Nanobody swaps against the Trichoderma SSCRP protein

Target, the SSCRP protein from Trichoderma: MVAFLNTKLAALSVLGLISSASAGIQLNAYTDGGCSNYAGQFNQPSNGVLTNWAVSGSNSANIANCDGYTWCDCYWWTGPNASGNMGYTAYGSNNCASAWGSGWKSVSCTYGYNGRRGKRVTAGTYEANL

Starting nanobody, numbered sequentially along its chain: QLQLQESGPGLVKPSETLSLTCTVSGGSVSSSDYLWSWIRQPPGKGLEWIGHIDHDRFTLYNPSLKNRVTISVDTSKNQFSLKLSSVTAADTAVYYCARNDKKESPHPSRGQGTLVTVSS

Co-folded model of the target and the binder:
Amino acid sequence: MVAFLNTKLAALSVLGLISSASAGIQLNAYTDGGCSNYAGQFNQPSNGVLTNWAVSGSNSANIANCDGYTWCDCYWWTGPNASGNMGYTAYGSNNCASAWGSGWKSVSCTYGYNGRRGKRVTAGTYEANL
Amino acid sequence: QLQLQESGPGLVKPSETLSLTCTVSGGSVSSSDYLWSWIRQPPGKGLEWIGHIDHDRFTLYNPSLKNRVTISVDTSKNQFSLKLSSVTAADTAVYYCARNDKKESPHPSRGQGTLVTVSS
């Protein structure tokens, strides 16, 4: 008989994460190439701001929370300061970028709402008043 | 078959504007599947992302260049363009246009590149 204890302990870990994921956009990094094995997070990226963020041993990343915006896009680079090769994620149908073994080292996200005639409008001061 | 061809002056004077055009064939700049990017490689250094534009004309720029960069698209000519203002010798590089596949990252399709030298 295989013990069920490991499955029950995993459920407790999920409860703990709910209390810490309070506000803002959340990005996740994962050790596998398909956004399954959680390794770390980065919360509340500033709109359109490039940040050097790397999680040791990670190989994929996505947008775990879009904070109620109607769209979130992130651009990922295999090197710091947007160097190396670029990856892409969108909250929804295209939301996992694999770095194919190199890991992601920098990221920039944009996000916002739908404006008139379905055009996207970026949140914040960057492009919000155009 | 996709082809990307950079064109523009190879020599630009300091303080002036560097202007390049990428002509796309075998694909459409209007496609929502892709990002249309400019990248550069200064002599002896790694690749640096300048910025990109998508099918909705949203742009994102490298913050080290943001106040000097404009990327635009001309759908009637199937082209996208780069303007980099107030150039200095530090802007000397091989400039590439590229297409990034939103589903097949991180492997962009790049043009052959064009050397732009900033010199008086």

All structures and outcomes here are computed rather than measured, so every verdict on binding is a prediction.

Trial 1. Binder S105, in CDR3, rests against target G87 and makes a backbone hydrogen bond to target W100. Would S105N bind any differently from the parent sequence, here the starting nanobody? Result: No, predicted binding is essentially the same, and the swap is dropped. N105 hydrogen-bonds to the target's Y88 backbone, but binder D54 and D56 lose their salt bridges to target R120, perhaps cancelling the gain.

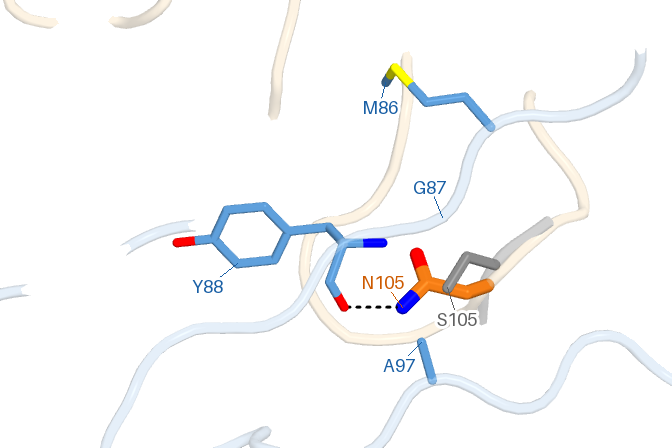
S105N beside target M86, G87, Y88 and A97, with the old side chain gray, the new one orange and target residues blue. Dashes in these pictures mark polar contacts in a single prediction; the discussion ignores those that don't recur across predictions.

Trial 2. In CDR3, S105 meets target G87 and W100, while H107 only grazes that tryptophan. Does S105N+H107K compromise recognition of the target? Result: No, predicted recognition improves, and both swaps enter the parent sequence. K107 lies against target W100, N105 hydrogen-bonds to the target's Y88 backbone, and binder L47 gains a backbone hydrogen bond with target G84. Since S105N alone is neutral, the lysine probably supplies the benefit, by itself or together with N105.

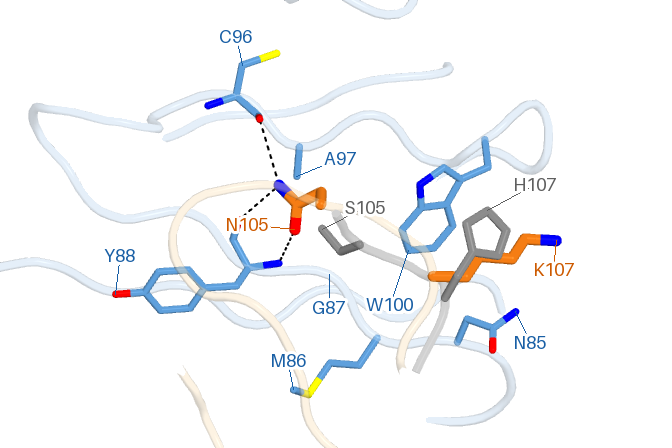
S105N+H107K near target N85, G87, Y88, A97 and W100.

Trial 3. F58, in CDR2, contacts target W71, T110 and R120. If built, would the F58D variant beat the parent sequence at binding? Result: Probably not; it is predicted to fall short. D58 finds no lasting partner, and binder D54 loses its salt bridge to target R120. A short, charged side chain apparently cannot replace the ring's broad surface.

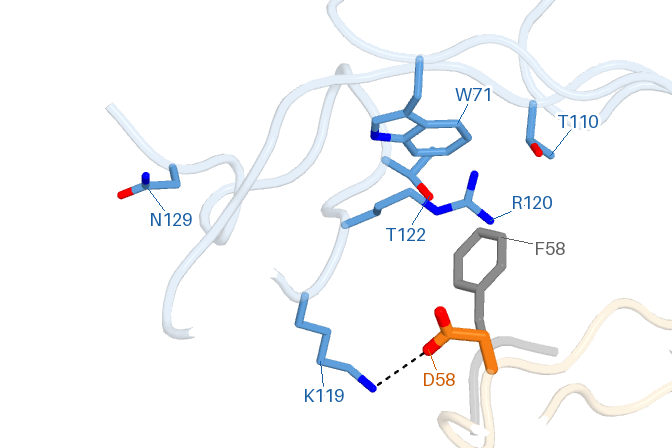
F58D near target W71, T110 and R120.

Trial 4. L60, in CDR2, sits against target Y75 and T110. Would L60S bind any differently from the parent sequence? Result: Yes, far more weakly in the prediction. S60 hardly reaches target Y75, and the binder shifts position, suggesting that leucine's nonpolar bulk helps anchor it on that ring.

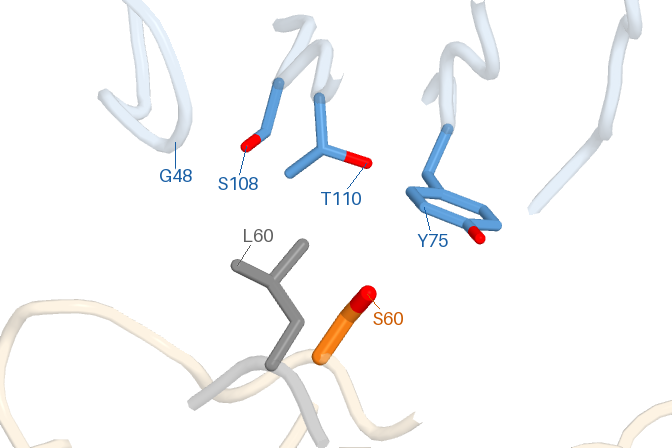
L60S near target G48, Y75, S108 and T110.

Trial 5. Binder F58 touches target W71, T110 and R120, and binder N100, in CDR3, touches target M86. Does F58Y+N100F compromise recognition? Result: Yes, predicted recognition suffers greatly. Y58 hydrogen-bonds to the target backbone at R120 and V121, and F100 spreads over target M86, G87 and Y88. However, binder H52 leaves target M86, and N105 loses its hydrogen bond to target W100. The added bulk may unsettle neighboring contacts, though this trial cannot assign blame to either swap.

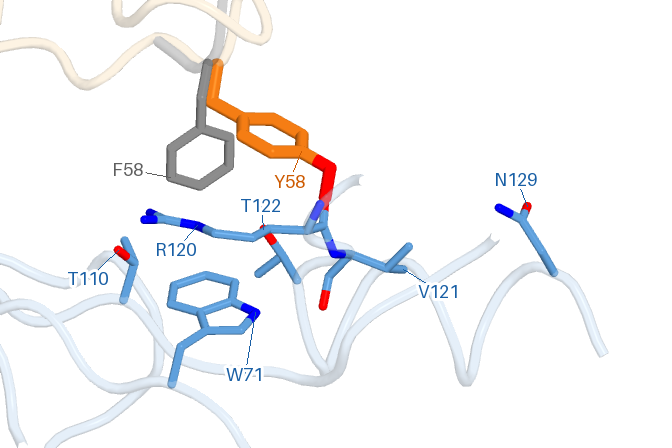
F58Y near target W71, T110, R120 and V121.

Trial 6. Binder N105 hydrogen-bonds with target Y88 and W100 and touches target A97. Assuming N105L were built, would it outdo the parent sequence? Result: Probably not; weaker binding is expected. L105 lies along target M86, G87 and Y88, but the binder moves, and its framework loses backbone hydrogen bonds to target A82 and G84. Leucine's side chain cannot hydrogen-bond, which may let the loop slip.

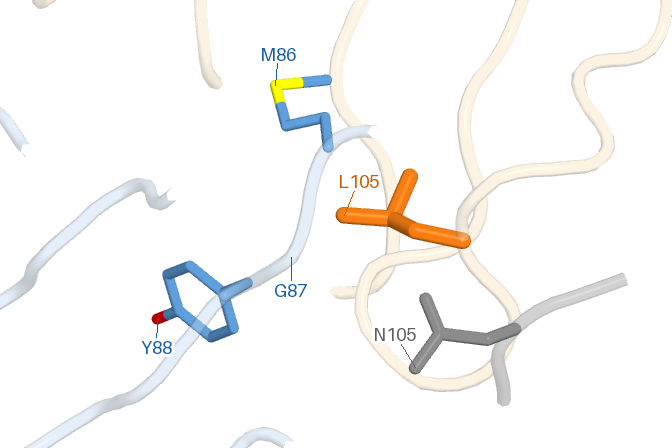
N105L near target M86, G87 and Y88, with the old binder laid onto the new pose.

Trial 7. S37, in CDR1, just brushes target M86. Would S37Y change how the parent sequence binds? Result: Yes, predicted binding is far weaker. The variant cannot be placed reliably on the target, so its contacts are unknown. There may simply be no room for a ring here.

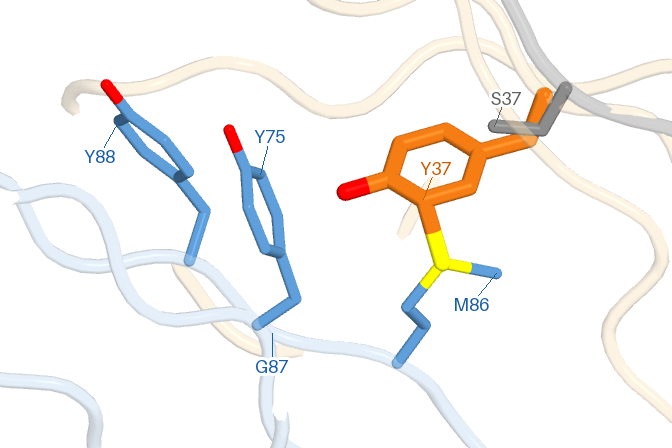
S37Y near target Y75, M86, G87 and Y88.

Trial 8. In CDR3, K102 leans on target Y88, close to the like charge of target R120, and K107 lies against target W100. Does K102L+K107N compromise recognition? Result: Yes, modelled recognition is severely compromised. No dependable arrangement of the complex emerges. Both swaps remove a lysine from beside an aromatic ring, and either or both could be responsible.

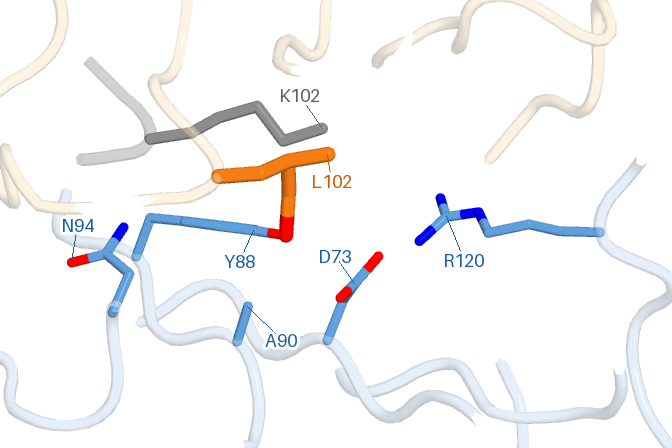
K102L near target D73, Y88, N94 and R120.

Trial 9. Binder S37 makes only glancing contact with target M86. If built, would S37D bind better than the parent sequence? Result: Probably not; it is predicted to fall far short. The binder's placement is uncertain. As aspartate and tyrosine both fare badly, this position seems to need something small and uncharged.

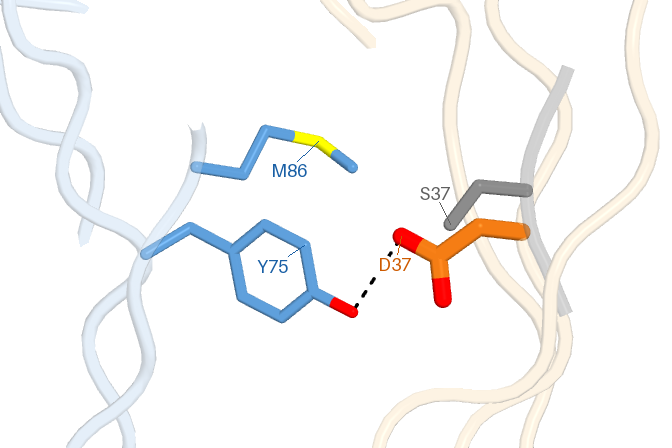
S37D near target Y75 and M86.

Trial 10. Binder K102 contacts target Y88 and lies near target R120. Would K102L alone bind any differently from the parent sequence? Result: Yes, it is expected to bind far more weakly. It has no reliable placement even with K107 intact, so this swap could account for trial 8 by itself. Lysine's reach or positive charge may suit the target's Y88 ring in a way leucine cannot.

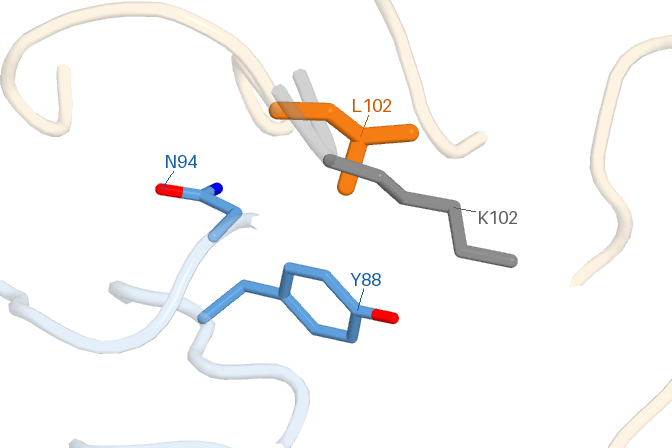
K102L near target Y88 and N94.

Trial 11. Binder N100 rests on target M86. Does N100Y impair recognition of the target? Result: Yes, predicted recognition is impaired. Y100 still touches the methionine, but binder H52 no longer does, and binder N105 and K107 lose contacts with target W100. As with F100 in trial 5, an aromatic ring may crowd its neighbors.

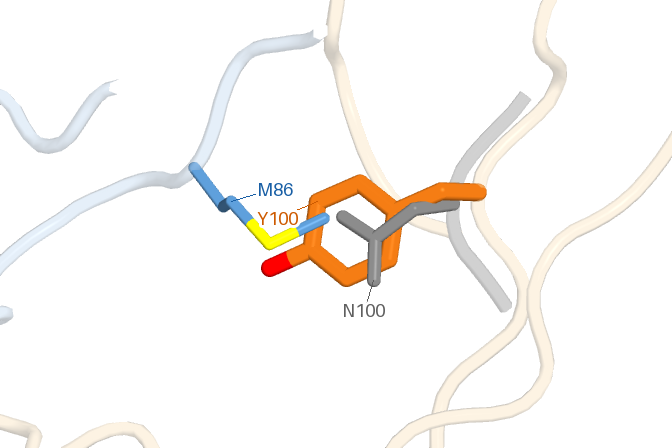
N100Y near target M86.

Trial 12. P108, in CDR3, sits against target N85. Were P108G built, would it beat the parent sequence? Result: Probably not; its computed binding is far weaker. G108 holds no stable contact, binder K107 leaves target W100, and binder H52 leaves target M86. Proline's rigidity probably maintains a loop shape that flexible glycine cannot.

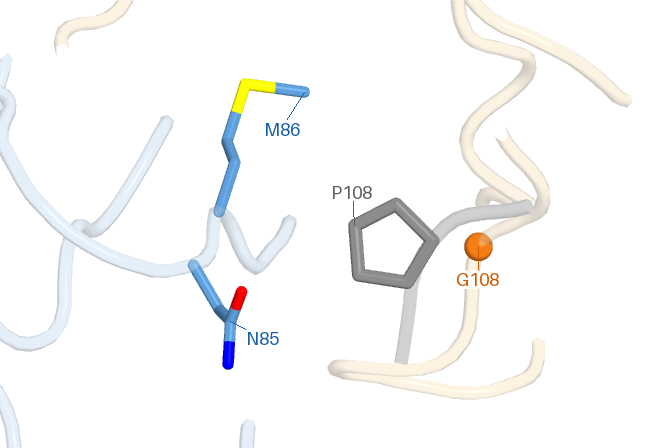
P108G near target N85 and M86.

Trial 13. H55, in CDR2, has no consistent contact with the target. Would H55Y bind any differently from the parent sequence? Result: Yes, it is predicted to bind more strongly and becomes the new parent sequence. Y55 has no consistent partner either, so the contacts do not explain the gain.

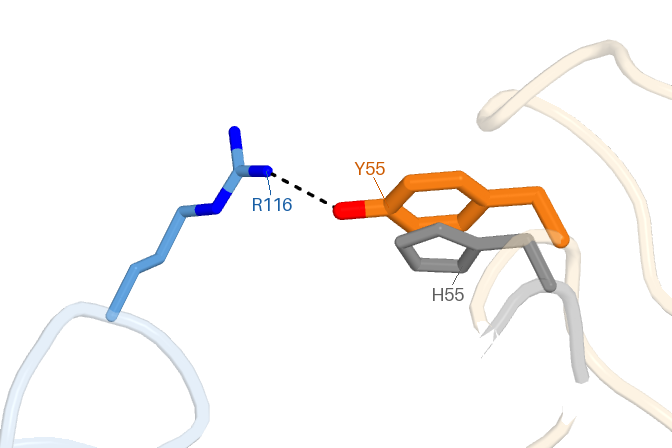
H55Y near target R116.

Trial 14. D56, in CDR2, has no consistent target contact in the current parent sequence. Does D56T compromise recognition? Result: Yes, predicted recognition drops sharply. T56 also lacks a partner, while binder F58 loses target R120 and binder K102 gains a backbone hydrogen bond to target N94. Aspartate may support the loop's shape or complement nearby target arginines, but the contacts leave this unresolved.

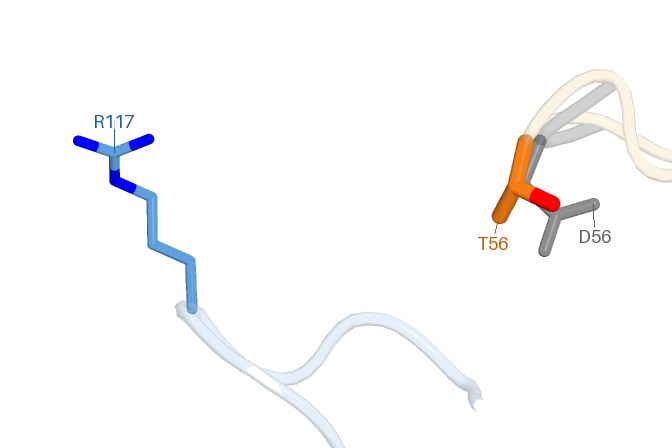
D56T near target R117.

Trial 15. Binder F58 now touches target T110 and R120. Assuming F58Y alone were built, would it outbind the parent sequence? Result: Probably not; it falls short in the prediction. Y58 keeps target T110 but loses R120, hinting that the added hydroxyl changes how the ring sits.

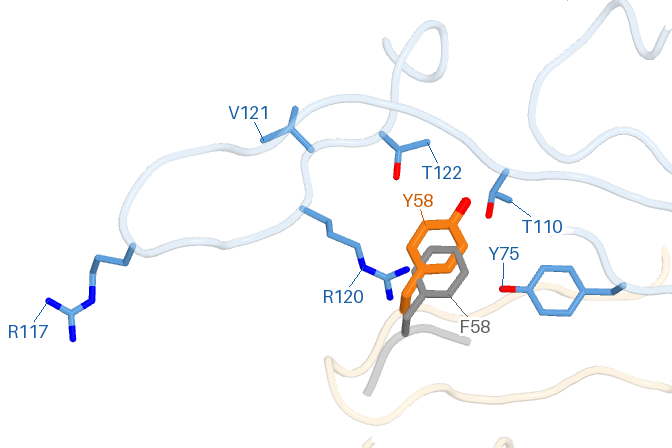
F58Y near target Y75, T110, R120 and V121.

Trial 16. E104, in CDR3, makes no lasting contact with the target. Would E104K bind any differently from the parent sequence? Result: No, modelled binding is about the same, and the swap is dropped. K104 also stays clear of the target, which probably explains why reversing the charge matters so little.

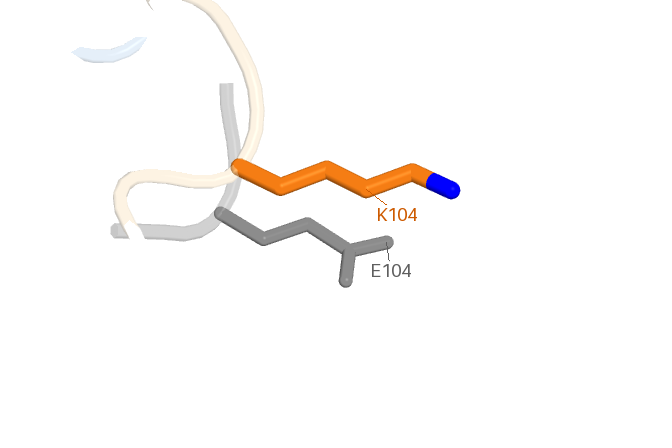
E104K, with no target residue close enough to be drawn.

Trial 17. L35, in CDR1, rests against target Y75 and Y88. Does L35I compromise recognition? Result: No, predicted recognition improves, and the swap is kept. I35 touches the same tyrosines, while binder N105 gains target G87 and binder L60 loses target T110. Isoleucine branches closer to the backbone and may fit these rings more snugly.

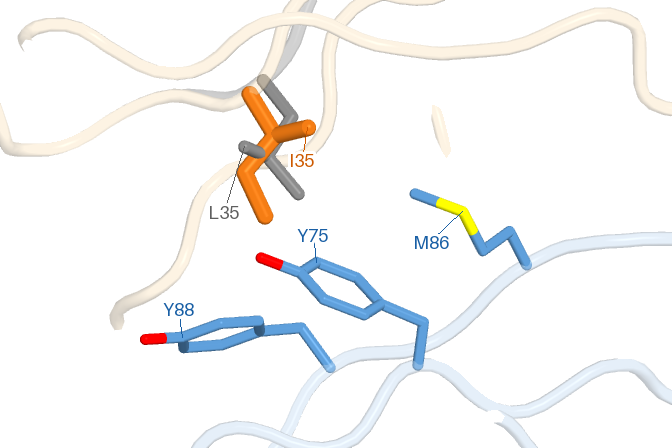
L35I near target Y75, M86 and Y88.

The best design overall carries L35I+H55Y+S105N+H107K and is predicted to bind far better than the starting nanobody, with a confidently modelled interface.

Final sequence: QLQLQESGPGLVKPSETLSLTCTVSGGSVSSSDYIWSWIRQPPGKGLEWIGHIDYDRFTLYNPSLKNRVTISVDTSKNQFSLKLSSVTAADTAVYYCARNDKKENPKPSRGQGTLVTVSS

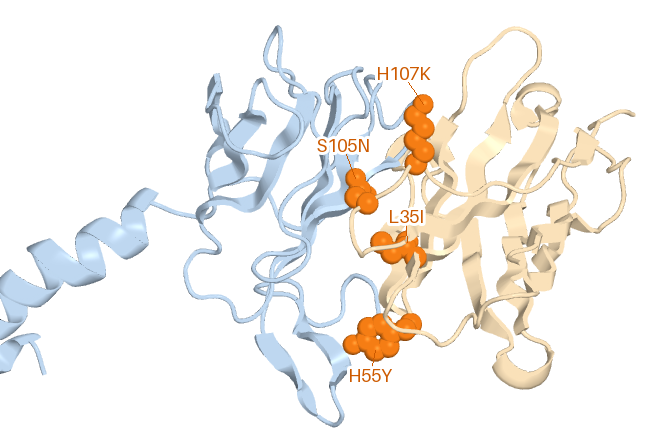
The whole final complex, with the target pale blue, the binder pale orange and the side chains of L35I+H55Y+S105N+H107K as orange spheres.

The predictions favor a binder that covers the target's aromatic side chains and hydrogen-bonds to its backbone between A82 and Y88. Nonpolar I35 and L60, along with H52, meet target Y75, while phenylalanine at binder position 58 rests on target T110. The framework adds W49 against target W77 and A82, L47 against target G84, and P63 against target L50.

In CDR3, they favor lysines at 102 and 107 against target Y88 and W100, asparagines at 100 and 105 to bond with the target backbone, and a rigid proline at 108. Binder Y55 and D56 are also preferred, although direct contacts do not show why. The changes to avoid in the binder are bulk or negative charge at 37, aromatic rings at 100, aspartate or tyrosine at 58, a small polar residue at 60, leucine at 102 or 105, and glycine at 108.